The target is a bacterial non-specific protein-tyrosine kinase.

Target sequence: MARLSKVFDKQELNHRPQSGTMGKLDDHLYMYHMPYSYTAEQIRKIRTHIFHMSEEHVPHIIMVTSSLPGEGKSLIASNLAISIAKGEDQHVLLVECDLRKPSLHKLFSYPPSQGLAEILQGRARIQDCLIKTPIEKLTILPAAKDAPANPSELLESKRTGMILTEMGQRYPDRFIIIDTPPIQATVDPKIIADHVEAIIMVARYRFTREDDFKRALEALPKNKIIGTVLNAFDELPAKKYKYRKYKYYKHYP

Starting minibinder: SKEELKKFIAEFQIALFEKMQEYVKENGPENVTPDDLEKVVDDFIDEVLKDIDIDDPDLRYVMRIAGLSLLYWYVGRGGGDAKDELKSYVDAFN

All structures and binding outcomes here are computational predictions, and none has been measured.

## Candidate 1: E11→A + D51→E

In the starting design, our first parent, E11 grazes target Y246 and D51 grazes target Y248. With both swaps, predicted binding improves.

A11 nestles against target Y246 and Y248, while the longer E51 reaches Y246 and K247, hydrogen-bonding to the latter's backbone. A small nonpolar residue may suit these tyrosines, though either swap could be responsible. This becomes the parent.

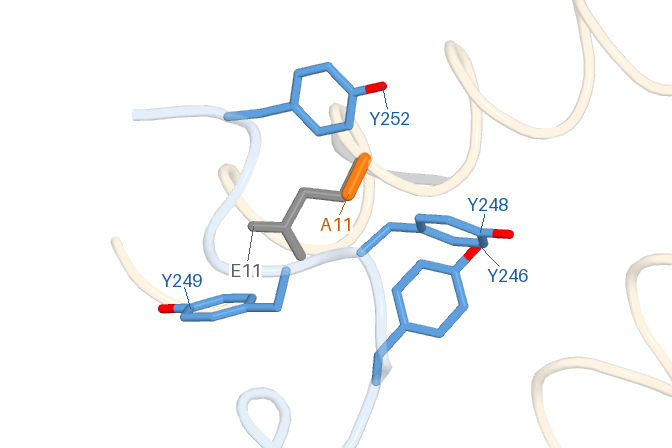
E11→A beside target Y246 and Y248, with the old side chain gray, the new one orange and target residues blue. Dashes in these pictures mark polar contacts in a single prediction; the text goes by what most predictions agree on, which may be fewer bonds.

## Candidate 2: D58→Y + Y89→D

Binder D58 hydrogen-bonds to target Y205 and forms a salt bridge with R206. Binder Y89 rests on target I226 and G227. After these swaps, the binder is predicted to bind far more loosely.

Y58 stays in contact but loses both polar interactions, and D89 hardly reaches the target. Either the lost charge pairing or the lost aromatic cover could be costly. The parent stays.

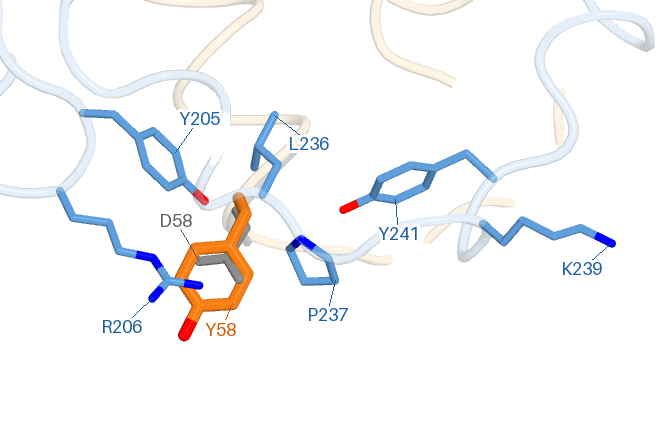
D58→Y near target Y205, R206 and L236.

## Candidate 3: I65→F + F93→L

Binder I65 touches target E210 and F213, while binder F93 fills a largely hydrophobic pocket formed by target I46, H49 and I226 through V229. This variant brings a large loss in predicted affinity.

F65 finds new neighbors, including target A203 and L230, but L93 leaves the pocket. The vacancy is a plausible cause, as is extra bulk at 65. Neither swap is kept.

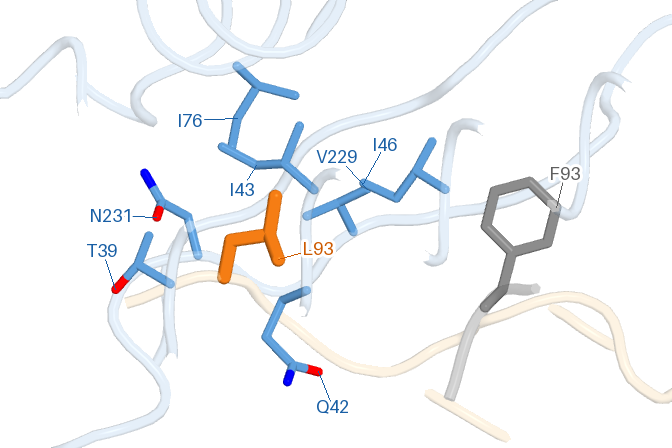
F93→L near target Q42, I46 and V229, with the old binder laid onto the new pose.

## Candidate 4: D58→E + G79→L

Binder D58 pairs with target Y205 and R206, and G79 sits in a binder loop without steady target contact. The new binder is expected to bind more avidly than the parent.

E58 preserves the hydrogen bond and salt bridge and touches target P237. L79 stays clear of the target. The longer acid may fit better, or leucine may act through the binder's fold. Both carry forward.

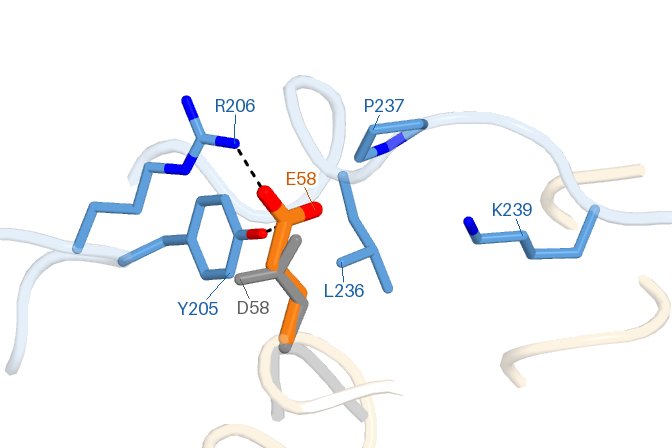
D58→E beside target Y205, R206 and P237.

## Candidate 5: A11→L + L59→F

Binder A11 lies against target Y246 and Y248, and binder L59 brushes target Y243. Set against the parent, this variant's computed affinity comes out behind.

F59 gains contact with target Y241 and Y243, but L11 retains only Y246. These tyrosines may leave little room for added bulk. We keep the parent.

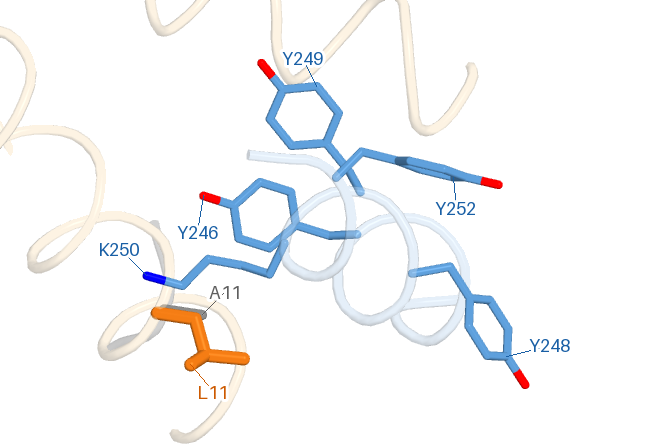
A11→L among target Y246, Y248 and Y249.

## Candidate 6: Q13→E + A66→F

Neither Q13 nor A66, in the binder's first and third helices, makes steady target contact. With the pair swapped, modelled binding improves over the parent.

F66 now reaches target L230 and F233, while E13 remains off the interface. Covering that hydrophobic patch with a ring is the likeliest explanation, although the swap is never tested alone. This is the new parent.

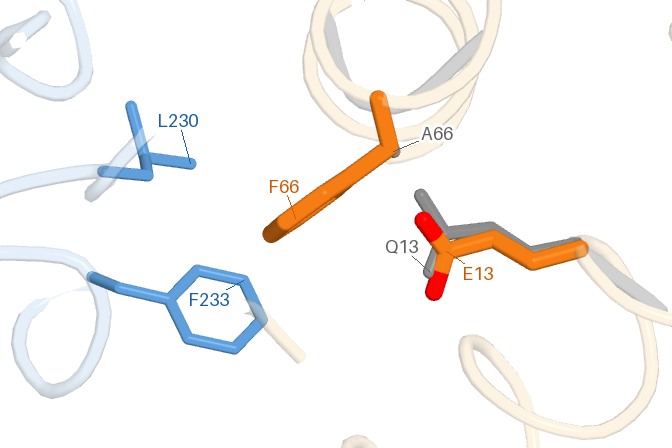
A66→F and Q13→E, with target L230 and F233.

## Candidate 7: L5→R + D91→L

Binder L5 sits against target F233, L236 and Y243, and binder D91 skims target K45. After these swaps, the binder is predicted to bind more loosely.

R5 keeps those neighbors and adds a salt bridge to target D234. L91 contacts target I43, I76 and V229, suggesting that the binder's last helix has moved. That rearrangement, or a charge on a hydrophobic patch, may outweigh the new contacts. The parent stands.

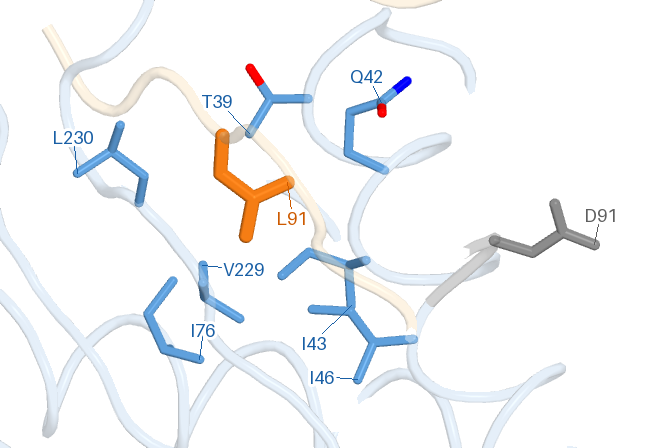
D91→L near target I43, I76 and V229, with the old binder laid onto the new pose.

## Candidate 8: E51→D + S69→G

Binder E51 touches target Y246, while binder S69 meets target F213 and hydrogen-bonds to T228. Predicted affinity is roughly level with the parent's.

D51 loses steady contact and G69 gives up the hydrogen bond, so neither interaction looks essential. The swaps are set aside.

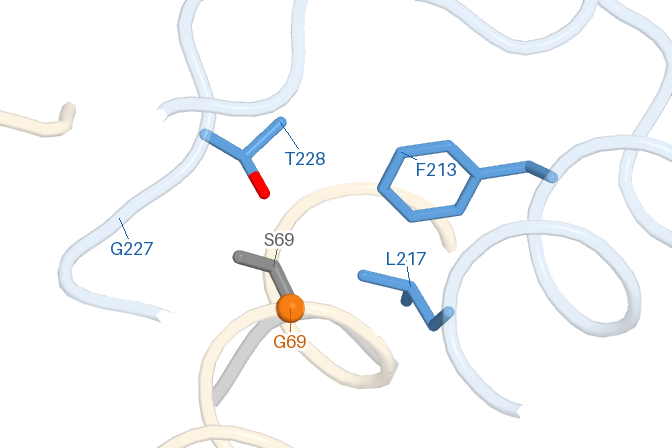
S69→G beside target F213, L217 and T228.

## Candidate 9: A11→S + D56→Q

Binder A11 touches target Y246, and D56, in a binder loop, has no steady partner. This binder is expected to bind about as avidly as the parent.

S11 and Q56 hydrogen-bond to the target backbone at Y248 and P237, respectively. Such bonds may merely replace bonds to water, and serine is apparently small enough for position 11. The parent is unchanged.

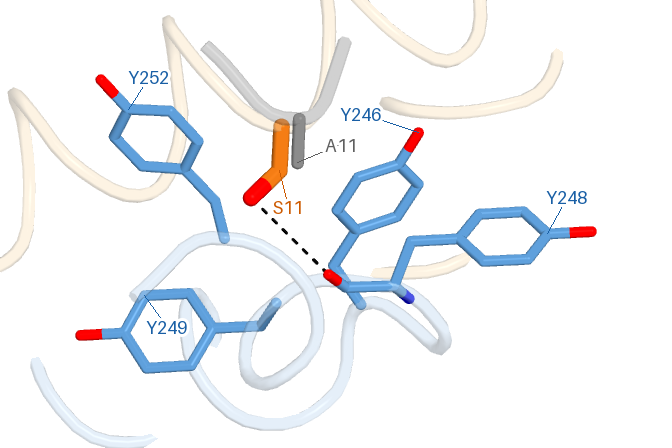
A11→S beside target Y246 and Y248.

## Candidate 10: S1→M + F93→L

Binder S1 grazes target A238. Binder F93 occupies its pocket, which in this parent also includes target I200. The variant's computed affinity falls behind the parent's.

M1 settles against A238, but L93 keeps only a glancing contact with target T228. As in candidate 3, leucine seems a poor substitute for the broad, flat ring. Both swaps are dropped.

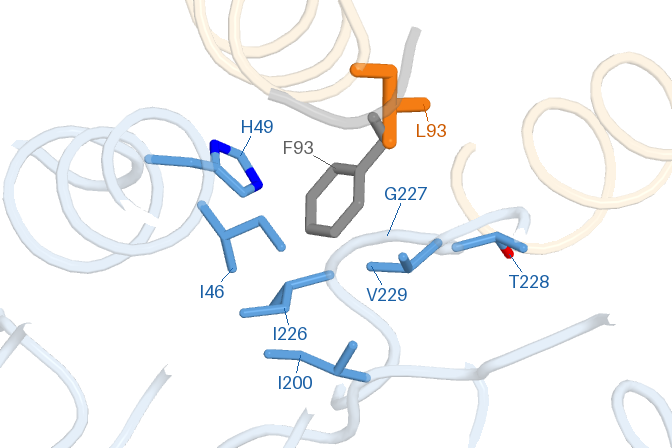
F93→L among target I46, H49, I200 and T228.

## Candidate 11: V48→I + F93→M

Binder V48 lies against target Y246, and binder F93 spans the pocket between target I46 and V229. With these swaps, predicted binding deteriorates.

I48 keeps the same partner, but M93 ends up outside the pocket, brushing target K45 and Y252. Hydrophobicity alone does not seem enough to hold this site. The parent stays.

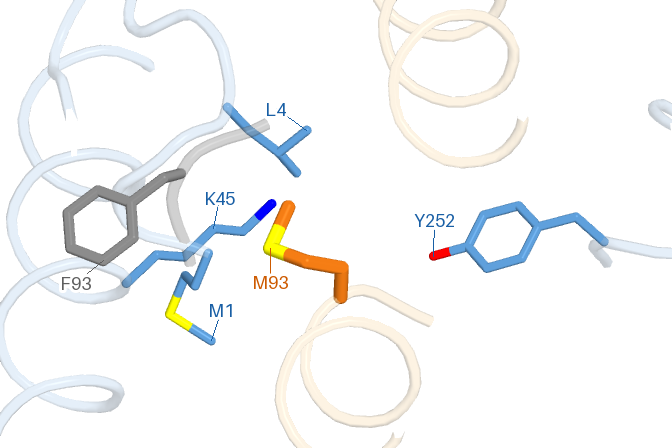
F93→M near target K45 and Y252, with the old binder laid onto the new pose.

## Candidate 12: I52→L + F93→Y

Binder I52 touches target K245 and Y246, while binder F93 reaches into the pocket as far as target I200. After the swaps, the binder is predicted to hold the target more loosely.

L52 keeps both neighbors. Y93 holds most of the pocket and hydrogen-bonds to target H49, but loses I200, and binder S88 loses its own bond to H49. The hydroxyl may be awkward in these nonpolar surroundings. Neither swap carries forward.

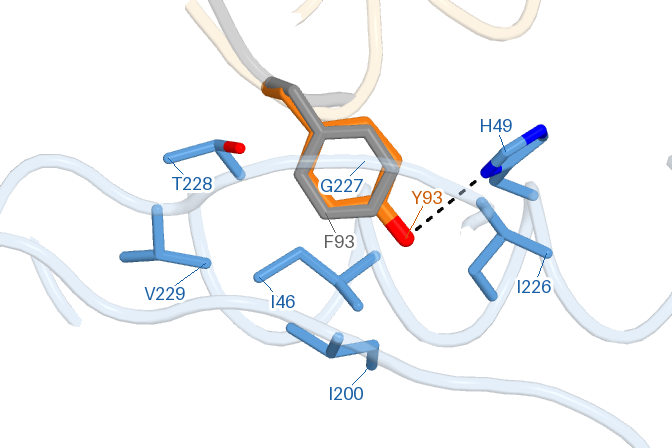
F93→Y among target I46, H49 and I200.

## Candidate 13: V62→I + F93→T

Binder V62 contacts target Y205, L230 and F233, and binder F93 sits in the pocket beside target I46. The result is a steep loss in predicted affinity.

I62 loses F233, and T93 only skims target G227 and T228. Small, polar threonine probably leaves the pocket mostly unfilled. We keep the parent.

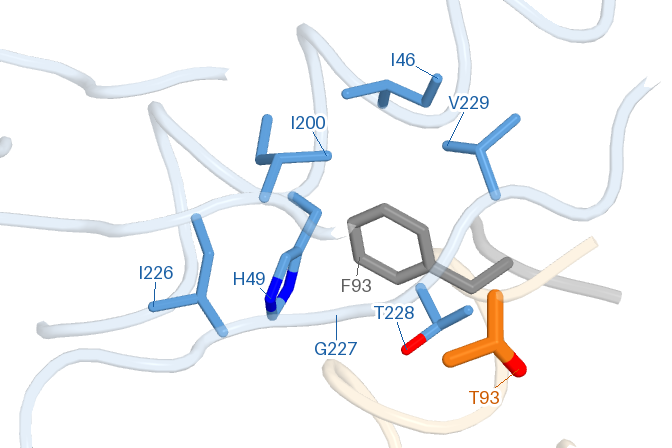
F93→T beside target I46, G227 and T228.

## Candidate 14: E4→F + F93→Y

Binder E4 forms a salt bridge with target R244, and binder F93 lies among target I46, H49 and I200. This binder is expected to bind less avidly than the parent.

The pose shifts. F4 only brushes target Y243, Y93 moves out to target Q42 and F233, and binder F8 and A11 lose target Y246. Tyrosine again seems a poorer fit at 93, though F4 could also drive the shift. The parent stands.

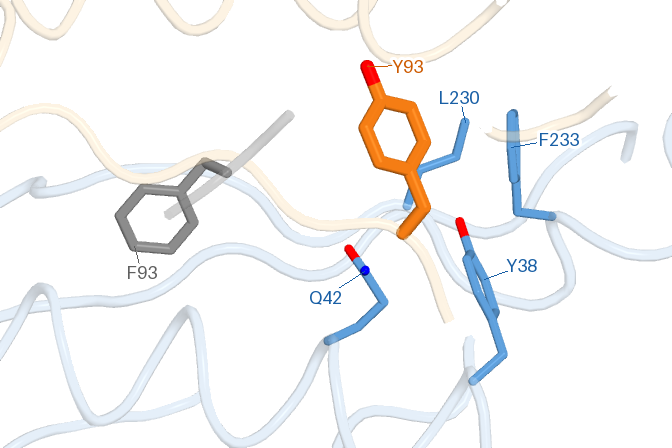
F93→Y near target Q42 and F233, with the old binder laid onto the new pose.

## Candidate 15: E4→A + I52→V

Binder E4 pairs with target R244, and binder I52 touches target K245 and Y246. Computed affinity comes out about even with the parent's.

A4 trades the salt bridge for contact with target Y243, and V52 retains Y246. The salt bridge therefore looks dispensable, but without a gain, neither swap is kept.

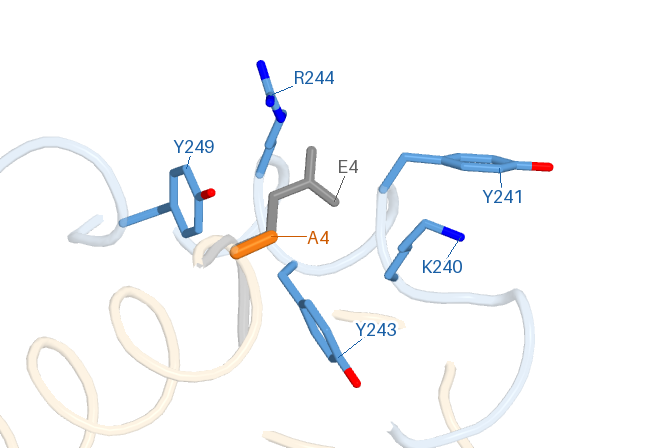
E4→A near target Y243 and R244.

## Candidate 16: K2→Q + V62→I

Binder K2 forms a salt bridge with target D234, and binder V62 meets target Y205, L230 and F233. Predicted binding holds roughly steady, so the parent stays.

Q2 touches target L236 instead, and I62 keeps only Y205. Since V62→I is tolerated here, F93→T is the likelier cause of candidate 13's loss.

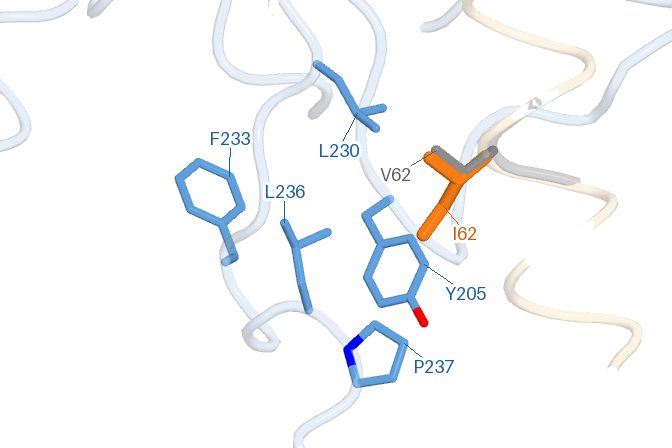
V62→I near target Y205, L230 and F233.

## What this target wants

The best design is candidate 6, predicted to bind far better than the start, with a confidently modelled interface. It carries E11→A + Q13→E + D51→E + D58→E + A66→F + G79→L.

Final sequence: SKEELKKFIAAFEIALFEKMQEYVKENGPENVTPDDLEKVVDDFIDEVLKEIDIDDPELRYVMRIFGLSLLYWYVGRGLGDAKDELKSYVDAFN

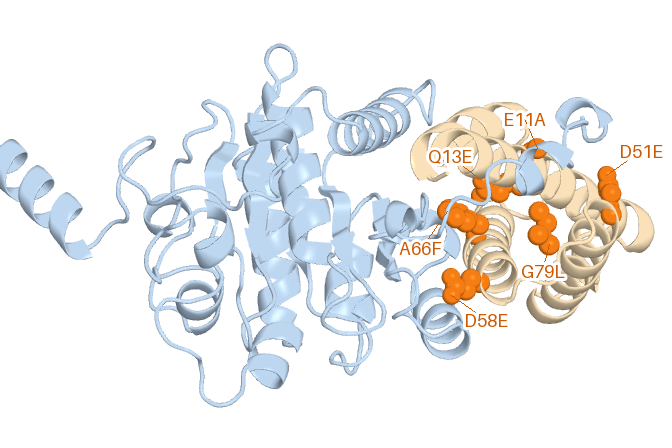
The final complex, with the target pale blue, the binder pale orange and side chains that differ from the start as orange spheres.

The predictions most consistently favor phenylalanine at binder position 93, in the pocket formed by target I46, H49, I200 and I226 through V229. Every candidate with leucine, methionine, tyrosine or threonine there fares worse, though each includes another swap.

They also favor hydrophobic cover for target L230 and F233, supplied by binder L5, V62 and F66, an acid at binder 58 facing target Y205 and R206, and a small residue at binder 11 beside target Y246. Binder I65, L68 and Y72 cover the target helix around F213 and L217, while Y89 rests on target I226, though their individual contributions are unresolved.

The salt bridges from binder K2 and E4 and the hydrogen bond from S69 appear optional. Above all, the predictions argue against vacating the F93 pocket and, more tentatively, against crowding position 11 or removing the charge at 58.